The target was a DUF1652 domain-containing protein from Acetobacteraceae.

Target sequence: MSEEHAKDTSGNVVVYPTVSCGAEAVQDSVVILDLFMASSPEHLKTGDRRVVTALHPEQARHLAKQLHDAAEAVLKARGDRAAS

Starting antibody Fv (heavy chain H: and light chain L:, each numbered sequentially; target residues carry no prefix): VH: DVQLQESGPSLVKPSQTLSLTCSVTGDSISSGFWSWIRKFPGNRLEYMGYVGYGDVMYYNPSLKSRISITRDTSKNQYYLDLNSVTTEDTATYYCANWSGRYWGQGTLVTVSA VL: DIVLTQSPATLSVTPGNSVSLSCRASQSVETVVHWYQQKSHESPRLLIKFGTYRMSGIPSRFSGSGSGTDFTLSINSVETEDFGMYFCQQTNIPPFTFGGGTKLEIK

Structure prediction before any mutation:
């Protein structure tokens, strides 16, 4: 279980949409990543799953760069389709 | 350096709509989640709801038929509208960011005939 | 709804002594409990997130512990500026709820 992703009845990896999220620096030690997610369509507005994980500062920096670069790629693709 | 400030009337009559504004400086409200919380006489706190990116809204079910939380990103403000108020809605109203790190000063709203 | 019961309702202490404040949830909220301080005529101040994580800028005399249903805020060597109200909040299960508070006052 902890070594495998959860799967739906078709064998696909379950992906929970994020409803809200944030990050906090807590005392000179770690960065907390806080994700509030929906496990089903009924919860898309309120959320019903919380994942809270600690990152070392270097892990947090690395993830932030990956998120930024991925977001830029998605936004560029949207702009290219709109222009064409 | 993020600052939040509530504004609006301090007195509202029963059955009217309570409307408050939170002005945010030091951060853009377009990137984040923004809450309303109220404190009743007797020190009871109630989380009312939040608004965020993509117009995601959460409302406390006890209020959902009466509450609306909206935002205007061009003014960097977000709003509380609470319909059909009664004297039981008398409270100090706070705006706060979603994590609870930044709060406004609070504004007392009295509902009285 | 999750009910958070804080005890004691009032705690009188001489500065320099240590205290513990209790927050008990009606069902498990995992570690998703936060502690706030509120002094008269001020807005709440976030002290501890997620049961144990002290916010930057909060003195080290504040610490949090617990998980599941039982949570504790500890203040070692209480200072005069620490008097006021303390609230716990859970944000694990909507609707998000607060405890009724503990008043910390000078003995």
């Amino acid at each position: 279980m902890s070594e495998e992703h959860a799967k739906d009845t078709s064998g696909n990896v379950v992906v929970y949409p994020t409803v809200s999220c944030g990050a906090e620096a807590v005392q000179d030690s770690v960065v907390i990543l806080d994700l509030f997610m929906a496990s089903s369509p009924e919860h898309l507005k309120t959320g019903d799953r919380r994942v809270v994980t600690a990152l070392h500062p270097e892990q947090a920096r690395h993830l932030a760069k990956q998120l930024h670069d991925a977001a830029e790629a998605v936004l560029k693709a949207r702009g290219d389709r709109a222009a064409s | 350096d993020v600052q939040l400030q509530e504004s609006g009337p301090s007195l509202v009559k029963p059955s009217q709509t309570l409307s408050l504004t939170c002005s945010v400086t030091g951060d853009s409200i377009s990137s984040g989640f923004w809450s309303w919380i109220r404190k009743f006489p007797g020190n009871r706190l109630e989380y009312m709801g939040y608004v965020g990116y993509g117009d995601v809204m959460y409302y406390n079910p006890s209020l959902k038929s009466r509450i609306s939380i909206t935002r205007d990103t061009s003014k960097n403000q977000y709003y509380l509208d609470l319909n059909s108020v009664t004297t039981e809605d008398t409270a100090t109203y706070y705006c706060a960011n979603w994590s609870g790190r930044y709060w406004g000063q609070g504004t007392l709203v009295t509902v009285s005939a | 709804d999750i009910v958070l019961t804080q005890s004691p309702a009032t705690l009188s202490v001489t500065p320099g002594n240590s205290v513990s404040l209790s927050c008990r949830a009606s069902q498990s909220v995992e570690t998703v409990v936060h502690w706030y301080q509120q002094k008269s005529h001020e807005s709440p101040r976030l002290l501890i997130k997620f049961g144990t994580y002290r916010m930057s800028g909060i003195p080290s005399r504040f610490s949090g512990s617990g998980s599941g249903t039982d949570f504790t805020l500890s203040i070692n060597s209480v200072e005069t500026e620490d008097f006021g109200m303390y609230f716990c909040q859970q944000t694990n299960i909507p609707p998000f709820t607060f405890g009724g508070g503990t008043k910390l006052e000078i003995k």

All structures and binding outcomes described here were computed predictions, not measurements.

The first step put phenylalanine in place of H:Trp98 and glycine in place of H:Ser99. The predicted effect on binding, judged against the starting design, was a reduction. The tryptophan had rested against Ser20, Cys21, Asp34 and Arg50, and the serine had hydrogen-bonded to Glu24. The variant could not be placed reliably, so its contacts were unknown.

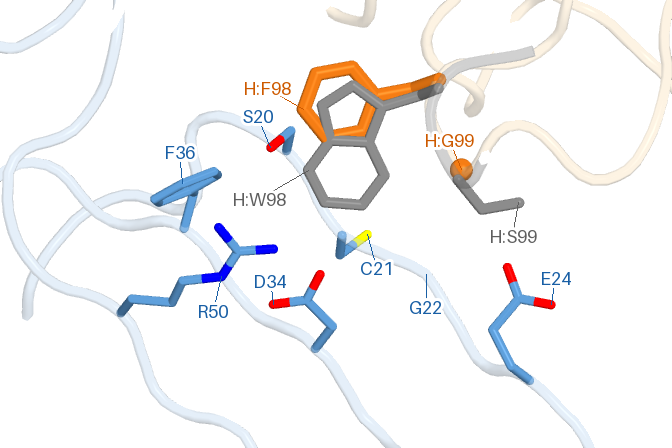
Phenylalanine in place of H:Trp98 and glycine in place of H:Ser99 near Ser20, Glu24 and Arg50, with old side chains gray, new ones orange and target residues blue. Each close-up shows one of several predicted models, with close polar atoms joined by dashes; only those that persist from model to model count as bonds in the text.

After histidine in place of H:Tyr50, valine in place of L:Arg54 and glutamate in place of L:Thr91, predicted binding remained comparable. The original residues had hydrogen-bonded to Ser20, Gln27 and Arg50, respectively. No dependable pose emerged to explain the result, and the starting design remained the current lead.

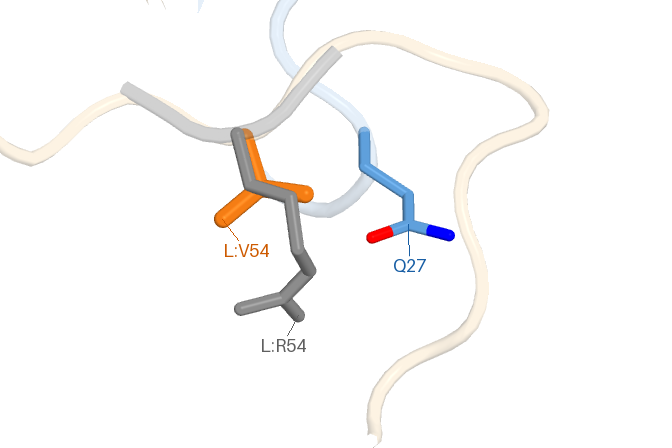
Valine in place of L:Arg54, beside Gln27.

The complex bearing leucine in place of H:Trp98 and methionine in place of L:Phe50 was predicted to be looser. L:Phe50, in CDR-L2, had covered Ile32, Asp34 and Val52. Removing both aromatic side chains may have cost broad surface contact, although the new pose was uncertain.

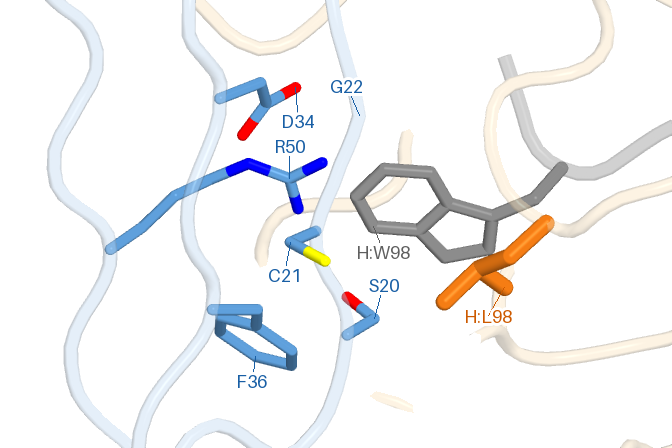
Leucine in place of H:Trp98, near Ser20, Cys21, Asp34 and Arg50.

Valine in place of H:Phe33, threonine in place of L:Arg54 and methionine in place of L:Ser56 were predicted to make a far better binder, which became the current lead. In CDR-L2, the threonine kept the backbone hydrogen bond with Gln27 and added packing there. Where the serine had only grazed the target, the methionine lay against Ala25 and Gln27 and paired with the Ala25 backbone. In CDR-H1, the smaller valine kept Ser20 but released Val19 and Cys21, while CDR-H2 picked up Val19, Lys45 and Thr46. The closer fit of both CDR2 loops plausibly contributed, but no edit was isolated.

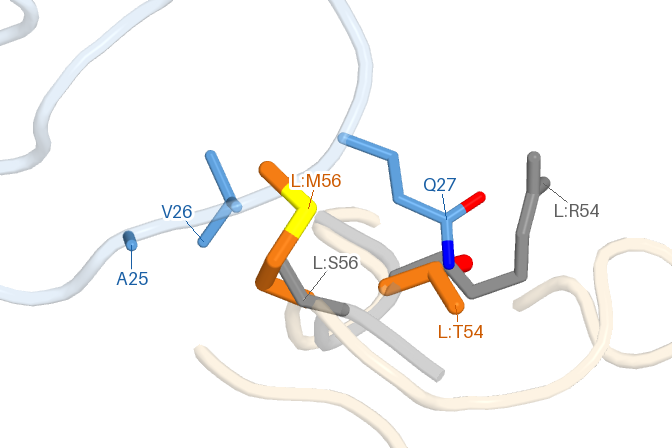
Methionine in place of L:Ser56 and threonine in place of L:Arg54, along Ala25, Val26 and Gln27.

As a result of phenylalanine in place of H:Trp98, arginine in place of L:Thr54 and serine in place of L:Met56, predicted affinity was lost. The phenylalanine touched Ser20 and Phe36 but no longer Arg50. The light-chain reversions removed packing on Ala25 and Gln27, and the backbones of L:Met55 and L:Ile58 lost their hydrogen bonds to Gln27, suggesting a looser hold on this target loop.

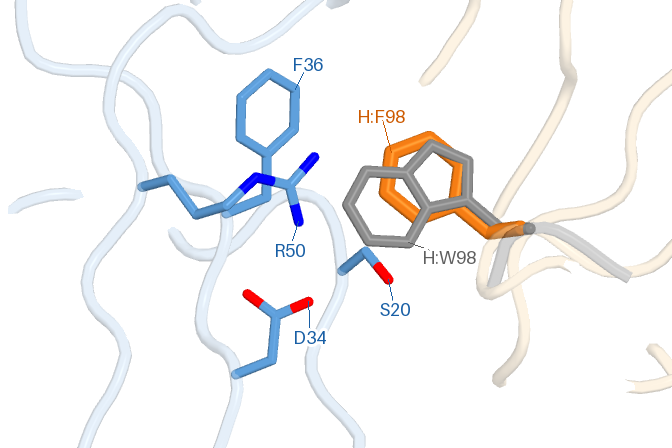
Phenylalanine in place of H:Trp98, near Ser20, Phe36 and Arg50.

With leucine in place of L:Phe50 and lysine in place of L:Thr54, the binder appeared in the model to bind less tightly. The lysine preserved the Gln27 contacts, but the leucine reached only Val52, giving up Ile32 and Asp34. A flat ring probably spanned these strand residues better. H:Met57 also lost its backbone bond with Lys45.

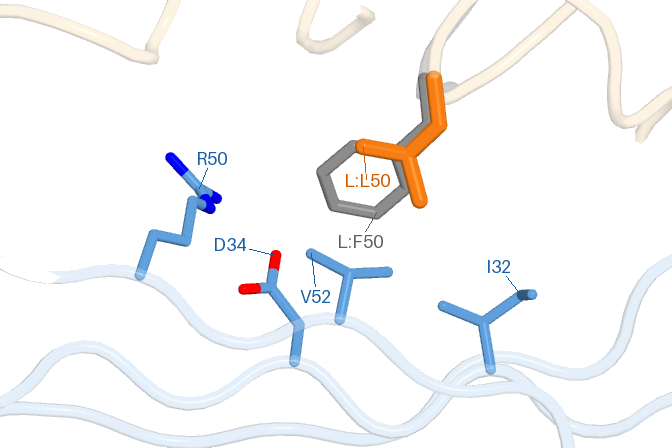
Leucine in place of L:Phe50, near Ile32, Asp34 and Val52.

The predicted effect of tyrosine in place of H:Asp55 and phenylalanine in place of H:Trp98 was an improvement, and this design became the current lead. The aspartate in CDR-H2 had touched Lys45, whereas the tyrosine also reached Leu44, offering a ring to their aliphatic carbons. L:Pro94 gained contact with Phe36. H:Phe98 again kept Ser20 and Phe36 without Arg50, so its earlier appearances had not shown it to be harmful in itself.

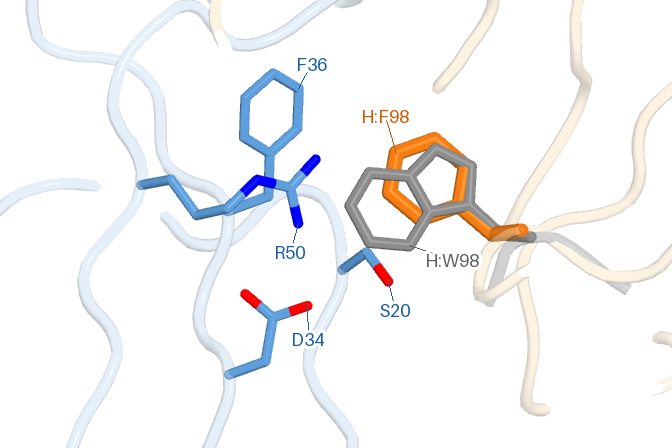
Phenylalanine in place of H:Trp98, with Ser20, Asp34, Phe36 and Arg50.

After glutamate in place of L:Thr91 and tryptophan in place of L:Phe96, both in CDR-L3, modelled binding deteriorated. The glutamate traded a backbone hydrogen bond to Arg50 for a salt bridge, and the tryptophan still met Phe36. However, L:Val32 left Arg50, L:Pro94 left Phe36, and L:Lys49 lost its salt bridge with Glu24 and sat near the like-charged Arg50. These changes may have outweighed the new ion pair.

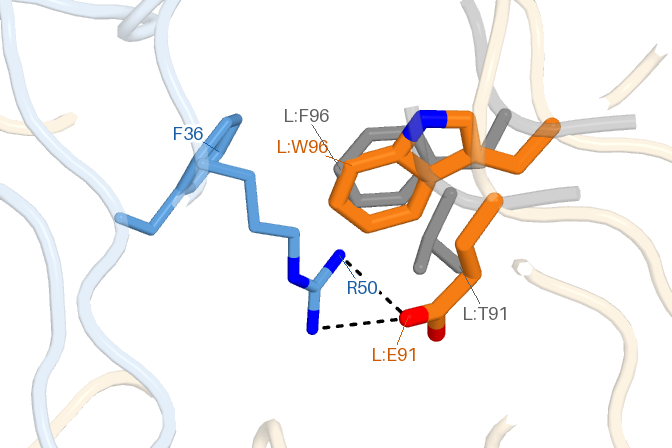
Tryptophan in place of L:Phe96 and glutamate in place of L:Thr91, beside Phe36 and Arg50.

The complex bearing leucine in place of H:Phe98, arginine in place of L:Lys49 and aspartate in place of L:Phe96 was predicted to be much looser. Both rings had contacted Phe36, and the framework lysine had paired with Glu24. No reliable pose was found, but a carboxylate would be expected to suit the nonpolar Phe36 poorly.

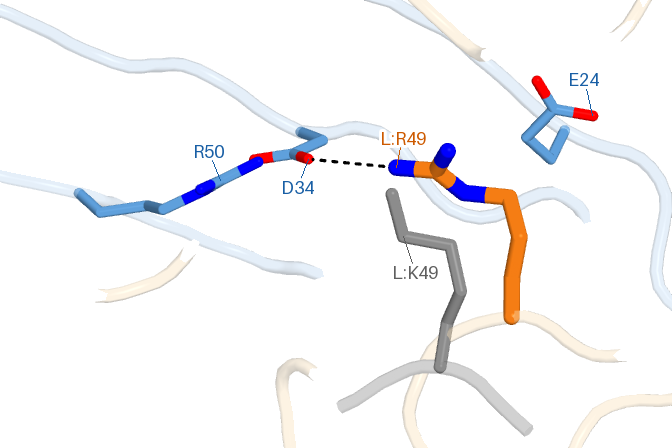
Arginine in place of L:Lys49, near Glu24, Asp34 and Arg50.

Against the current lead, leucine in place of L:Met55, serine in place of L:Met56 and tyrosine in place of L:Phe96 were predicted to leave a far poorer binder. The leucine lost the packing on Glu24 and the backbone bond to Gln27, and the tyrosine only brushed Phe36. The serine stayed well engaged with Ala25 and Gln27. Contacts with Lys45 and Arg50 also changed, suggesting a wider shift in the fit.

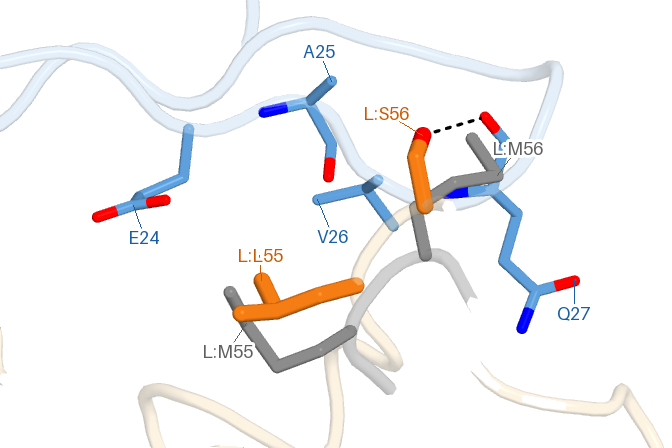
Serine in place of L:Met56 and leucine in place of L:Met55, along Glu24 to Gln27.

As a result of tryptophan in place of H:Tyr55, histidine in place of H:Ser99 and lysine in place of L:Phe50, much predicted affinity was lost. The original residues had engaged Leu44 and Lys45, Glu24, and the patch around Ile32 and Val52, respectively. The pose was unresolved, though lysine would plausibly be unwelcome beside that nonpolar patch and Arg50.

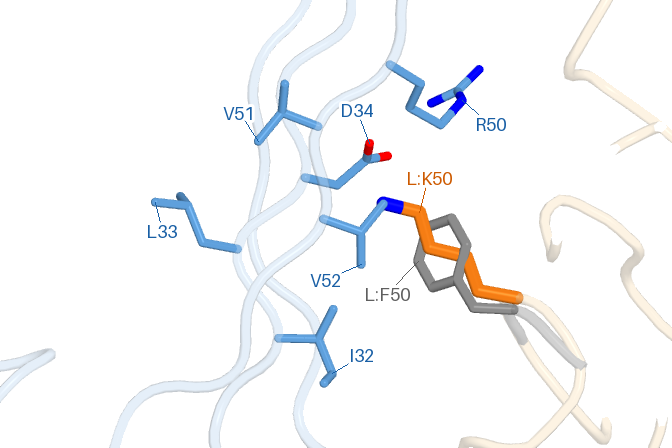
Lysine in place of L:Phe50, overlaid on the earlier design's pose near Ile32, Asp34, Arg50 and Val52.

With aspartate in place of H:Met57, tyrosine in place of H:Phe98 and histidine in place of L:Lys49, the binder was predicted to bind far less tightly. Histidine, being mostly uncharged, would be unlikely to keep the Glu24 salt bridge, and tyrosine brought a hydroxyl to a position touching Ser20 and Phe36. Without a trustworthy pose, the cause remained open.

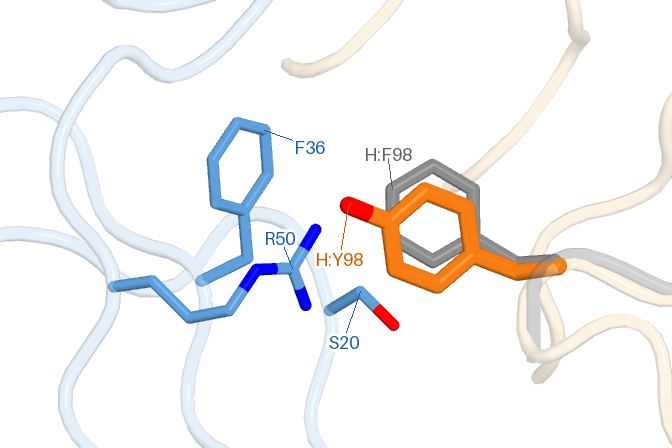
Tyrosine in place of H:Phe98, overlaid on the earlier design's pose near Ser20, Phe36 and Arg50.

The predicted effect of glycine in place of H:Ser99, tyrosine in place of L:Met55 and isoleucine in place of L:Thr91 was a large reduction. The isoleucine added packing on Arg50, but the glycine lost the hydrogen bond to Glu24 and the tyrosine hardly reached that residue. L:Thr54 and L:Met56 lost their backbone pairing with Gln27 and Ala25, perhaps because the bulky ring displaced CDR-L2.

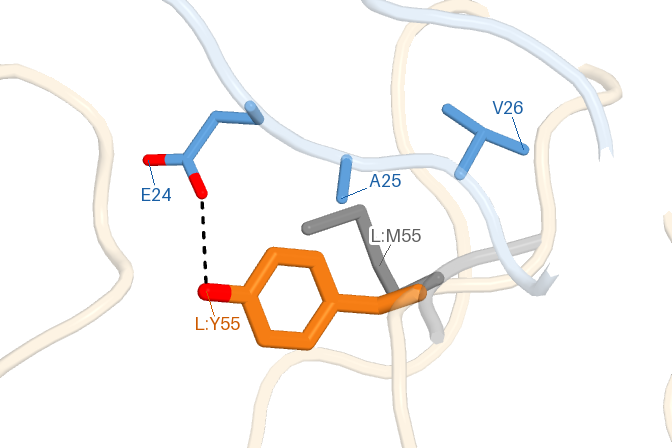
Tyrosine in place of L:Met55, near Glu24, Ala25 and Val26.

After serine in place of both H:Val56 and H:Met57, predicted binding deteriorated. The backbone bond from position 57 to Lys45 survived, but position 56 no longer packed on Val19, and H:Tyr55 lost Lys45. The small polar side chains probably offered too little surface here.

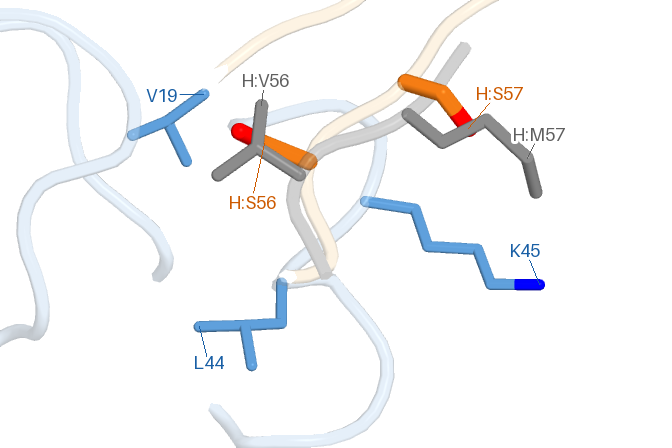
Serine in place of H:Val56 and H:Met57, near Val19, Leu44 and Lys45.

The complex bearing glutamate in place of H:Met57 and histidine in place of L:Pro94 was predicted to be tighter, and this design became the current lead. The glutamate kept the backbone bond with Lys45 and added packing on it; their opposite charges may have helped, although no salt bridge was seen. The histidine extended the proline's contact with Phe36 to Thr46. The gain came despite the loss of the salt bridge between L:Lys49 and Glu24.

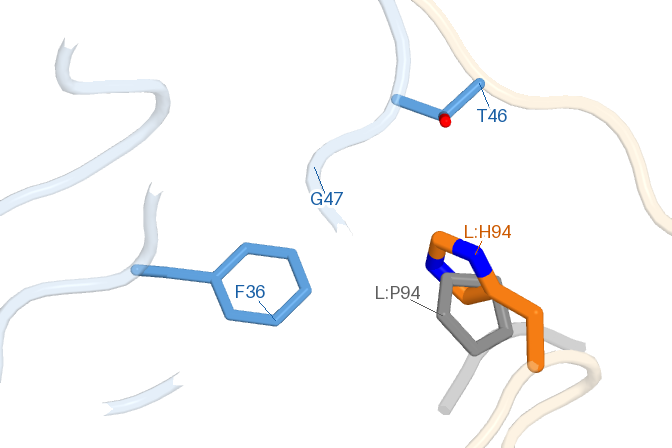
Histidine in place of L:Pro94, near Phe36, Thr46 and Gly47.

Against the current lead, leucine in place of H:Val33, serine in place of H:Tyr55 and isoleucine in place of L:Phe96 were predicted to leave a poorer binder. The leucine added Val19 and Phe36 to its Ser20 contact. However, the serine scarcely touched Lys45, H:Glu57 lost its packing there, and the isoleucine lost Phe36. The added leucine surface apparently did not make up for the missing rings.

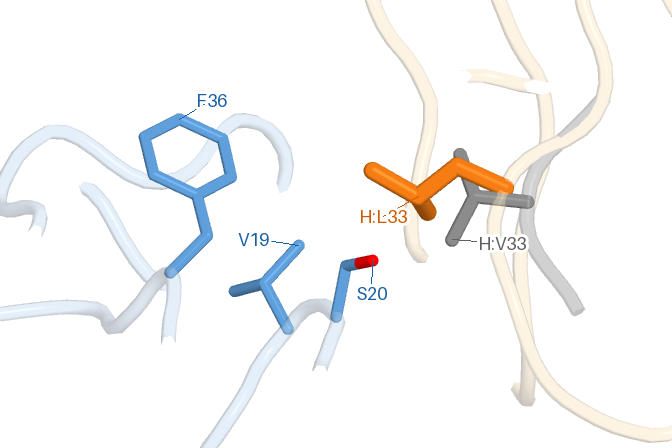
Leucine in place of H:Val33, near Val19, Ser20 and Phe36.

As a result of lysine in place of H:Val56 and arginine in place of L:Thr54, predicted affinity was lost. The lysine kept Val19, reached Lys45 and hydrogen-bonded to the Leu44 backbone, while the arginine retained the Gln27 contacts. Their neighbors fared worse: H:Glu57 stopped packing on Lys45, and L:Met55 and L:Met56 lost contacts with Gln27. Positive charge beside Lys45 may also have been unfavorable.

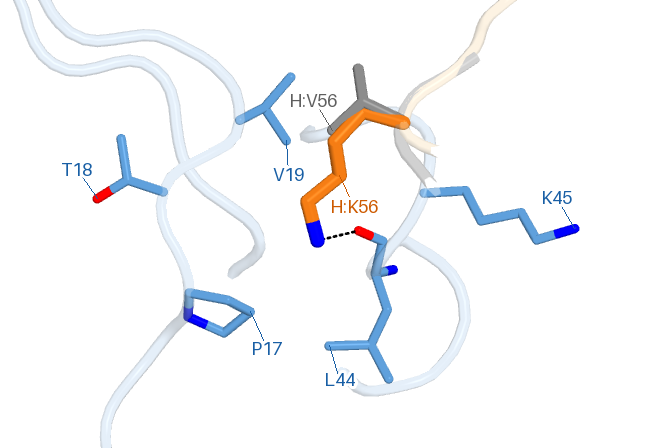
Lysine in place of H:Val56, near Val19, Leu44 and Lys45.

With valine in place of L:Thr52, leucine in place of L:Met55 and aspartate in place of L:Thr91, the binder appeared in the model to bind about as tightly, and the edits were not kept. The valine only skimmed Asp28, and the leucine this time preserved the methionine's contacts with Glu24 and Gln27, suggesting that it could be tolerated. The aspartate formed a salt bridge with Arg50, possibly offset by the loss of the hydrogen bond from H:Ser99 to Glu24.

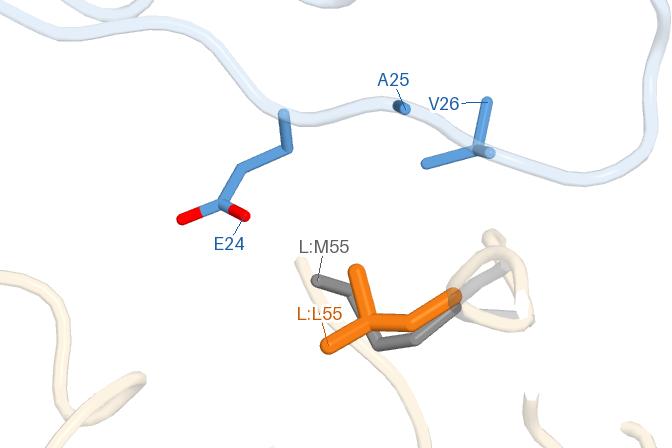
Leucine in place of L:Met55, near Glu24, Ala25 and Val26.

The best design overall carried H:Val33, H:Tyr55, H:Glu57, H:Phe98, L:Thr54, L:Met56 and L:His94. It was predicted to bind far better than the starting design, with moderate confidence in the modelled interface.

Final sequence: VH: DVQLQESGPSLVKPSQTLSLTCSVTGDSISSGVWSWIRKFPGNRLEYMGYVGYGYVEYYNPSLKSRISITRDTSKNQYYLDLNSVTTEDTATYYCANFSGRYWGQGTLVTVSA VL: DIVLTQSPATLSVTPGNSVSLSCRASQSVETVVHWYQQKSHESPRLLIKFGTYTMMGIPSRFSGSGSGTDFTLSINSVETEDFGMYFCQQTNIHPFTFGGGTKLEIK

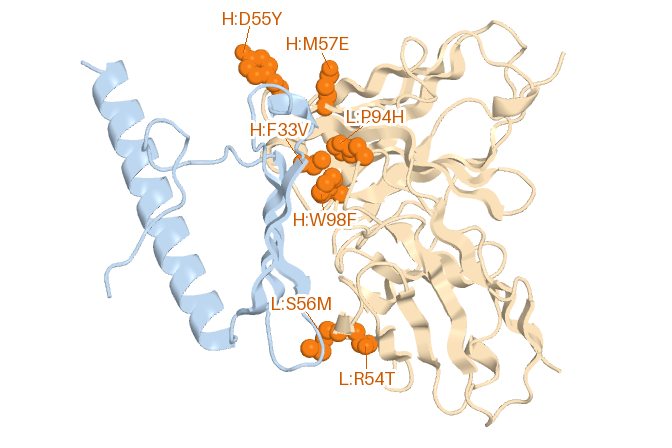
The whole final complex, with the target pale blue, the binder pale orange and side chains that differ from the start as orange spheres.

The predictions favored a binder that held the target loop from Ala25 to Gln27 through CDR-L2 backbone hydrogen bonds, with threonine at L:54 and methionines at L:55 and L:56. They favored phenylalanine at L:50 over Ile32 and Val52, and rings at H:98, L:94 and L:96 around Phe36. Near Val19, Ser20 and Lys45, the preferred combination was compact valines at H:33 and H:56, tyrosine at H:55 and glutamate at H:57. H:Ser99 and H:Arg101 supplied polar partners for Glu24, and L:Thr91 for Arg50, where designs with an added salt bridge showed no net gain.

The predictions disfavored designs that replaced L:Phe50, L:Phe96 or H:Ser99, put serines at H:55 to H:57, introduced long basic side chains at L:54 or H:56, or placed a bulky ring at L:55. Because every step combined edits, these preferences were inferred from groups of changes and were not established for any single residue.